The target is a DUF402 domain-containing protein from Acidobacteriota.

Target sequence: MSPGDRIEVVSLEWDRGVRRSWSCDLIRADGELIELKGIFERDVEHETLGLVEKGTVSVEYFWLDRPYNIFAFTEPNGRFRNWYCNVSLPPEISGNTLSFVDLELDVLIWPGKPPLVLDRDELEATAQRLSPNGDMKAHAEQGLANLLLHIELRQYPFTASQVLL

Starting minibinder sequence: MSEEKLIEFIDKLIKGEELSEKEYQDLMSSLKEYENDLVSIIYKVFKKHGIDVENYEVVTVFIKLIIHRDDPKSFIKKLKKKN

This is the structural model for those sequences.
Amino acid sequence: MSPGDRIEVVSLEWDRGVRRSWSCDLIRADGELIELKGIFERDVEHETLGLVEKGTVSVEYFWLDRPYNIFAFTEPNGRFRNWYCNVSLPPEISGNTLSFVDLELDVLIWPGKPPLVLDRDELEATAQRLSPNGDMKAHAEQGLANLLLHIELRQYPFTASQVLL
Amino acid sequence: MSEEKLIEFIDKLIKGEELSEKEYQDLMSSLKEYENDLVSIIYKVFKKHGIDVENYEVVTVFIKLIIHRDDPKSFIKKLKKKN
Repeated sequence: MSPGDRIEVVSLEWDRGVRRSWSCDLIRADGELIELKGIFERDVEHETLGLVEKGTVSVEYFWLDRPYNIFAFTEPNGRFRNWYCNVSLPPEISGNTLSFVDLELDVLIWPGKPPLVLDRDELEATAQRLSPNGDMKAHAEQGLANLLLHIELRQYPFTASQVLL
Repeated sequence: MSEEKLIEFIDKLIKGEELSEKEYQDLMSSLKEYENDLVSIIYKVFKKHGIDVENYEVVTVFIKLIIHRDDPKSFIKKLKKKN
């Protein structure tokens, strides 16, 4: 992967079925962190995020060994919108494809507001169906704890700029 | 700072001992240094003290108390009563 490369991002279910895919441009990779840039090509209405306008920039942070990723949304006018973080298994890289298993839990952060943990019900339902032995739930709980700690310690990308809790 | 030193500071807090300002600053630096392993490290120290928590979020509450310089004594006391 080289800066400026077009990267296909693929989110997977626990059973590795494709959930969603989207394309980003590689900003940088340093052996631990992959930083991507995507742009919303149209308005997207989201029940939790509200209207995400066409031209909204998504900077997406993936750590090769961390059970979460972090997205930063910036409005077309350059104003910071929100953080949106996914609890996941660590990502896998194959050529110019980055894939990760989504574990259902998400953390939403509006400027000046505490983090909101979302979709616990979805995790329970999916885990009962796809992972009755409890492995998916265990990974999700560990990943959520690690993500919340990353936020609380204000580690990169939270170090530089944005109002957090 | 070493992982052993971090464990020593956590052990002191669970016992209800106070840390000096220097020790607290060293602890804060260790939290950042050992971020990826911190939940597991503290969970193991909890188990060593007979605190068997149901989930990792309880460990996160303890970490938040440390970060915000809140006294963890009553929180630890409640956890010990449940076990």

All structures and binding effects described here are predicted by computation, and none has been measured.

What happens with proline in place of the binder's Asn36 and valine in place of its Thr60?

Prediction: Computed affinity rises, and this candidate becomes the parent sequence. Thr60 only grazes the target, whereas Val60 settles against target Ala145, Leu148 and Leu149, a nonpolar helical patch that plausibly prefers a methyl group to a hydroxyl. Position 36 gives up its hydrogen bond to target Arg66, and binder Glu35 its salt bridge to that residue. Neither change is tested alone.

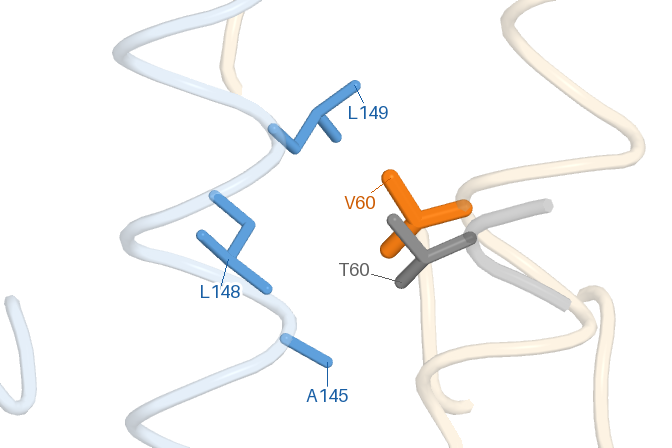
Valine (orange) in place of Thr60 (gray), with target Ala145, Leu148 and Leu149 (blue). The close-ups each come from a single predicted structure, whose polar contacts are dashed; the description keeps to bonds found in a majority of the models.

What about alanine in place of Leu38 and isoleucine in place of Val60?

Prediction: Modelled affinity is lower. Ile60 covers the same patch as valine, but the short Ala38 scarcely reaches target Leu149, on which leucine rests, and the binder shifts. Either lost packing or extra bulk could be responsible.

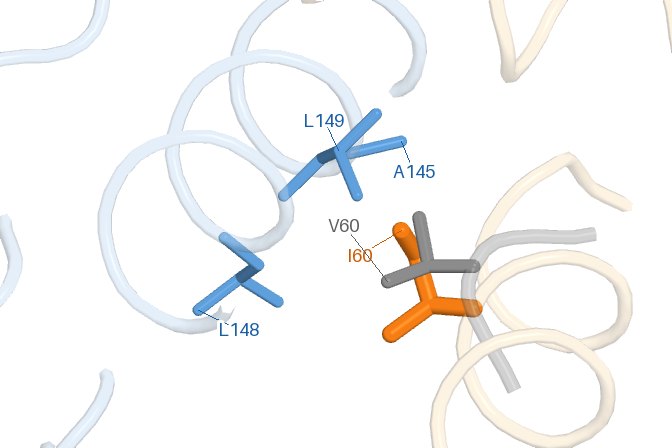
Isoleucine in place of Val60, with target Ala145, Leu148 and Leu149.

How does the binder fare with valine in place of Pro36 and asparagine in place of Tyr56?

Prediction: Computed affinity falls sharply, and no reliable bound arrangement emerges. In the parent sequence, Tyr56 leans on target Gln142, while Pro36 only brushes the target. The smaller asparagine may lose that packing.

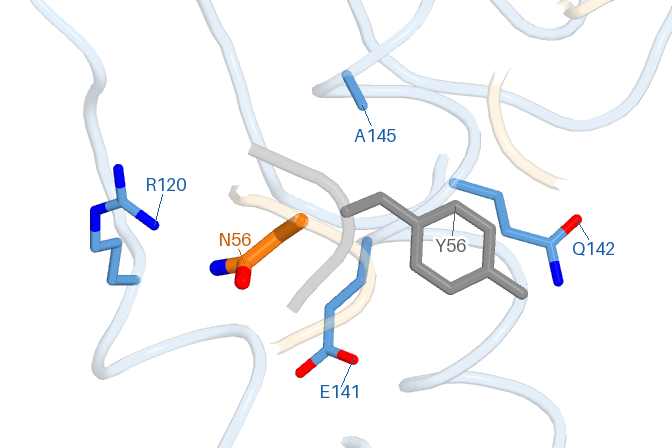
Asparagine in place of Tyr56, overlaid on the parent pose, with target Arg120, Glu141, Gln142 and Ala145.

What follows from phenylalanine in place of Leu38, valine in place of Ile63 and methionine in place of Ile67?

Prediction: The expected loss is large, and the binder's placement is uncertain. Leu38 and Ile63 both meet target Leu149 in the parent sequence, and Ile67 skims target Leu153. All the replacements are nonpolar, which suggests that shape matters as well as hydrophobicity.

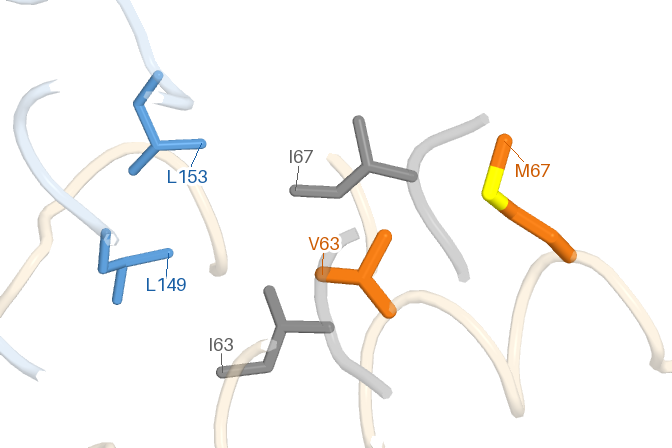
Valine in place of Ile63 and methionine in place of Ile67, overlaid on the parent pose, with target Leu149 and Leu153.

What if we put phenylalanine in place of Tyr34 and glutamate in place of both Ile63 and Lys64?

Prediction: This is expected to reduce affinity greatly. With no dependable new structure, we can only reason from the old. Phenylalanine cannot keep Tyr34's hydrogen bond to target Asn146, Glu63 would bring charge against target Leu149, and Glu64 would turn a salt bridge with target Glu152 into repulsion.

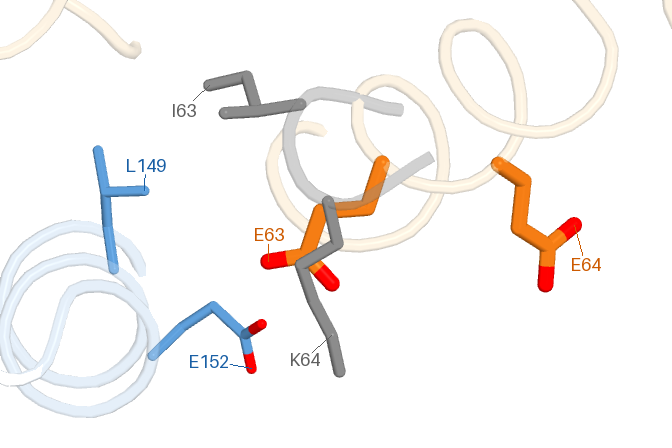
Glutamate in place of Ile63 and Lys64, overlaid on the parent pose, with target Leu149 and Glu152.

And valine in place of Lys32, with leucine in place of Lys64?

Prediction: This candidate is far inferior by the score, and its contacts are unresolved. Leucine cannot reproduce Lys64's salt bridge to target Glu152, a plausible cost. Lys32's hydrogen bond to target Gln155 involves backbone, so valine's part is harder to judge.

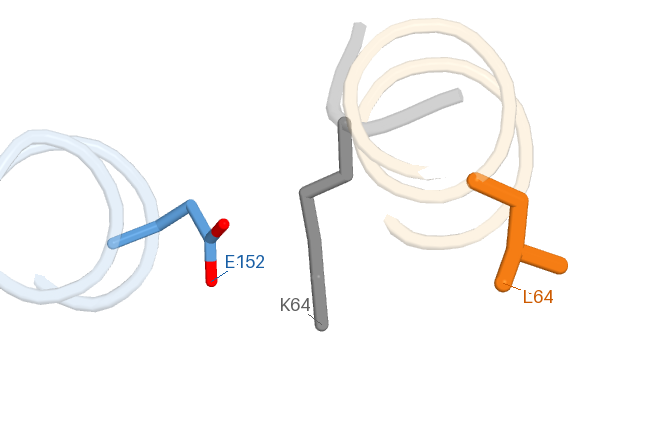
Leucine in place of Lys64, overlaid on the parent pose, with target Glu152.

What comes of lysine in place of Val39, methionine in place of Tyr56 and glycine in place of Glu57?

Prediction: Modelled affinity falls steeply, leaving no trustworthy complex. Glycine removes a side chain that pairs with target Arg120 and lies against target Leu148, and it may loosen the helix. Lys39 would add charge near target Leu149, while Met56 removes the ring beside target Gln142.

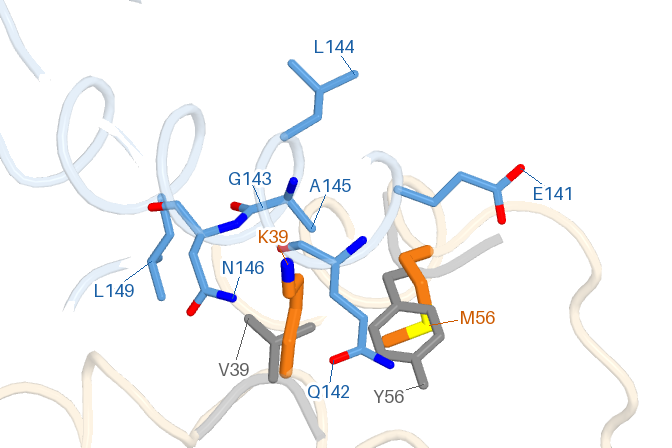
Methionine in place of Tyr56 and lysine in place of Val39, overlaid on the parent pose, with target Gln142, Ala145, Asn146 and Leu149.

How about phenylalanine in place of Tyr56 and alanine in place of Val60?

Prediction: Computed affinity is much lower, and the binder cannot be placed with confidence. Alanine probably covers less of target Ala145, Leu148 and Leu149 than valine does, though losing the tyrosine hydroxyl may also matter.

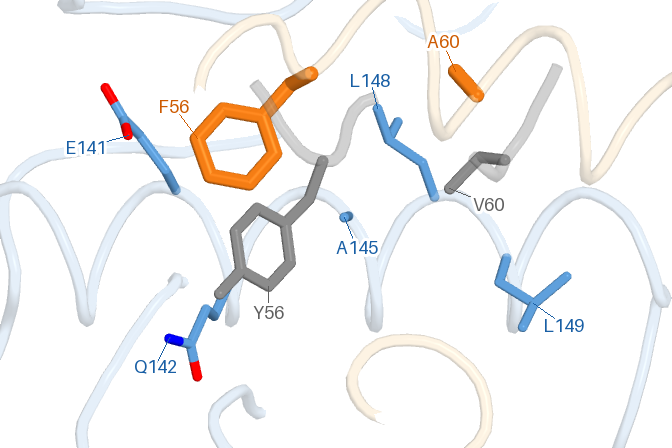
Phenylalanine in place of Tyr56 and alanine in place of Val60, overlaid on the parent pose, with target Gln142, Ala145, Leu148 and Leu149.

What would you expect from isoleucine in place of Leu31 and glutamine in place of Val39?

Prediction: A large computed loss follows, with no clear binding arrangement. In the parent sequence, Leu31 only grazes target Leu153, and Val39 lightly touches target Ala145, Asn146 and Leu149. Such faint contacts do not explain the result.

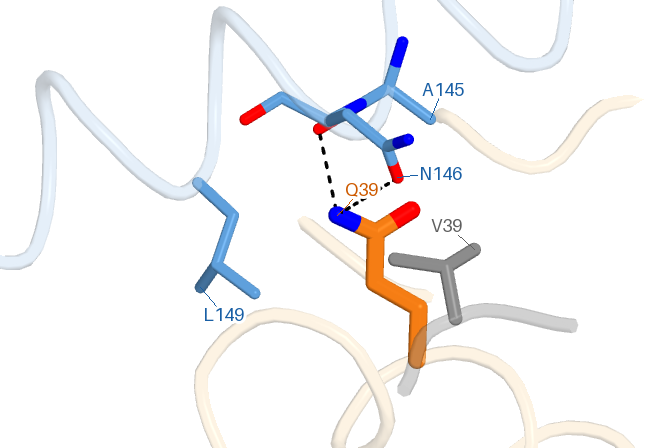
Glutamine in place of Val39, with target Ala145, Asn146 and Leu149.

What does valine in place of both Ile14 and Asp52 do?

Prediction: It is expected to enhance affinity greatly, and both changes enter the parent sequence. Position 14, in the first helix, and position 52, in a loop, have no lasting target contact before or after. Elsewhere, binder Lys32 now rests on target Leu153 and Gln155, and binder Glu35 regains its salt bridge to target Arg66 as binder Tyr34 leaves that residue. The effect is presumably indirect.

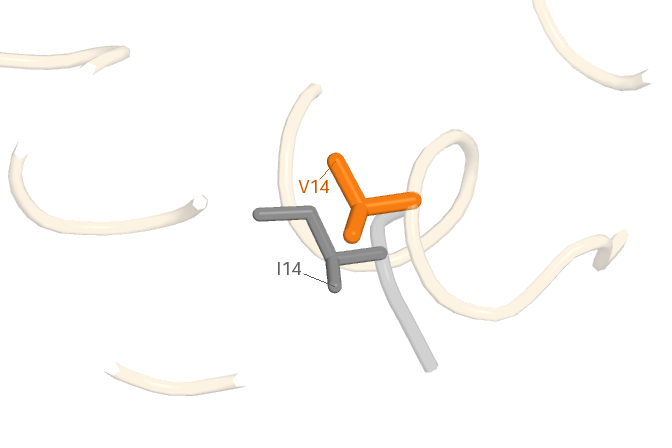
Valine in place of Ile14, with no target residue near enough to draw.

What happens with glutamine in place of Glu54, aspartate in place of Tyr56 and leucine in place of Ile67?

Prediction: Modelled affinity is far lower, and the new contacts are uncertain. Tyr56 lies against target Glu141 and Gln142, so aspartate could both lose packing and repel the glutamate. Glu54 and Ile67 make only glancing contacts, but their changes may contribute.

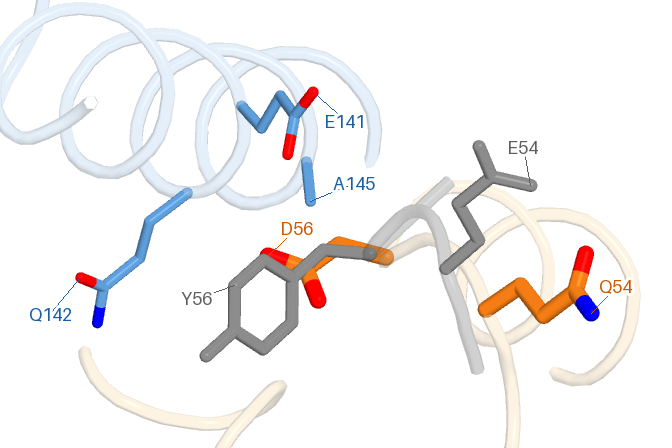
Aspartate in place of Tyr56 and glutamine in place of Glu54, with target Glu141, Gln142 and Ala145.

And with aspartate in place of Glu54, proline in place of Tyr56 and leucine in place of Glu57?

Prediction: Computed affinity rises sharply, making this the parent sequence. Pro56 keeps the contacts with target Glu141 and Gln142 and adds Ala145. Leu57 forfeits the salt bridge to target Arg120 but lies against target Ala145 as well as Leu144. Asp54 makes no steady contact, and binder Leu38 and Val39 lose their packing. Nonpolar cover from the start of the third helix may explain the gain, though no change is isolated.

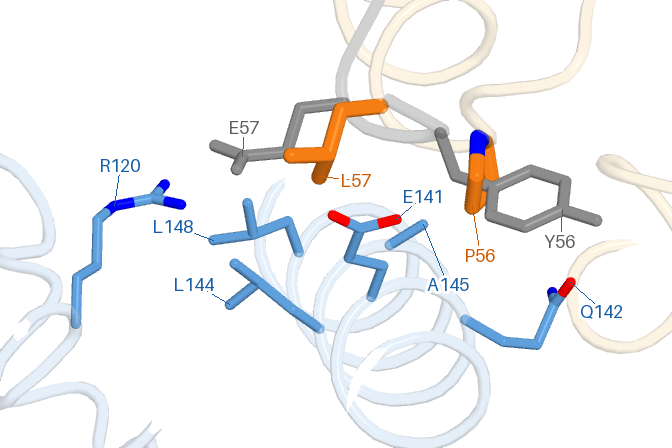
Leucine in place of Glu57 and proline in place of Tyr56, with target Arg120, Glu141, Gln142, Leu144 and Ala145.

What about threonine in place of Glu18 and arginine in place of Lys32?

Prediction: Modelled affinity is about the same, so the parent sequence stays. Arg32 keeps lysine's contacts and adds hydrogen bonds to the backbone of target Leu153 and Arg154, without evident benefit. Loop position 18 has no stable target contact either way.

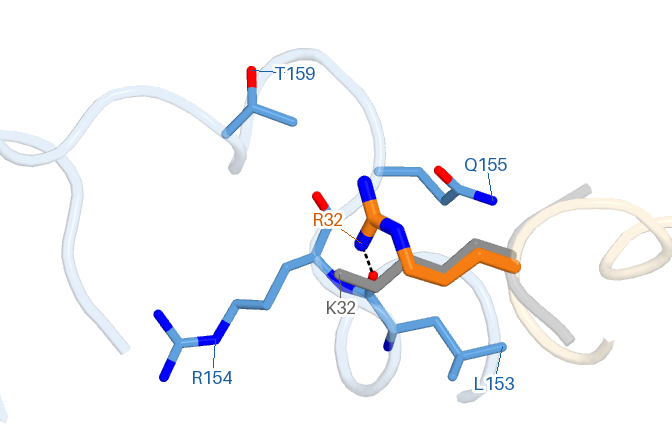
Arginine in place of Lys32, with target Leu153, Arg154 and Gln155.

How does glutamine fare in place of both Lys32 and Glu35?

Prediction: The expected loss is large. Glu35 pairs with target Arg66 and nestles among target Leu149, His150, Leu153 and Gln155, whereas the neutral Gln35 merely brushes target Asn146. Gln32 makes backbone hydrogen bonds but loses the packing against target Leu153, and binder Lys64 loses its salt bridge.

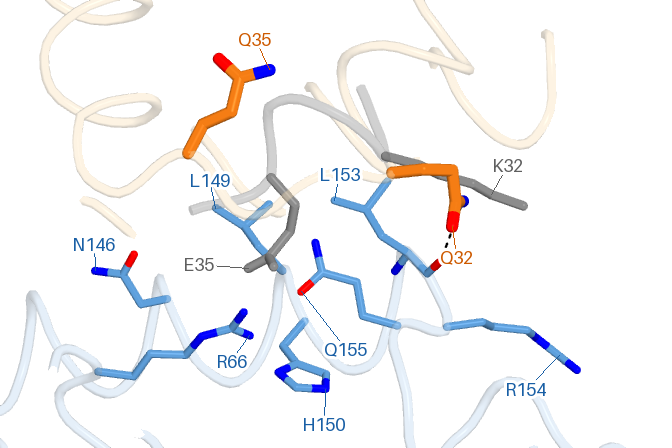
Glutamine in place of Glu35 and Lys32, with target Arg66, Leu149, His150, Leu153 and Gln155.

What follows from serine in place of Glu35 and arginine in place of Lys64?

Prediction: This candidate is far inferior by the score, despite new hydrogen bonds elsewhere. Arg64 preserves the salt bridge to target Glu152, but Ser35 only skims target Glu32, Asp65 and Arg66, and binder Leu57 comes away from target Leu144. Losing Glu35 seems the likelier cause, although it is never changed alone.

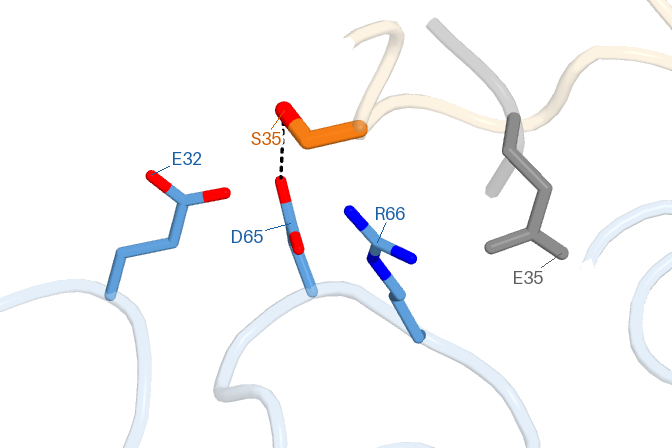
Serine in place of Glu35, with the parent binder overlaid on the new pose beside target Glu32, Asp65 and Arg66.

The best design carries Val14, Pro36, Val52, Asp54, Pro56, Leu57 and Val60, and its predicted affinity is far higher than the starting design's.

Final sequence: MSEEKLIEFIDKLVKGEELSEKEYQDLMSSLKEYEPDLVSIIYKVFKKHGIVVDNPLVVVVFIKLIIHRDDPKSFIKKLKKKN

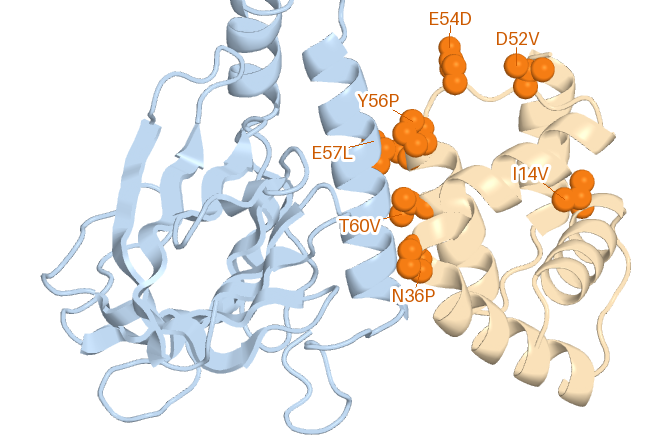
The final complex, with the target pale blue, the binder pale orange and side chains that differ from the start as orange spheres.

The predictions favor nonpolar cover along the target helix from Glu141 to Leu153, supplied by binder Pro56, Leu57, Val60, Ile63, Ile67 and Leu31. Beside it, they favor glutamate at 35 facing target Arg66, lysine at 64 facing target Glu152, and lysine or arginine at 32 against target Leu153. The valines at 14 and 52 are favored as a pair, without steady target contact.

The warnings all come from combined changes. They argue against shortening or neutralizing Glu35, placing acidic side chains near target Glu141 or Glu152, and resizing Val60 or Ile63, even with other nonpolar residues.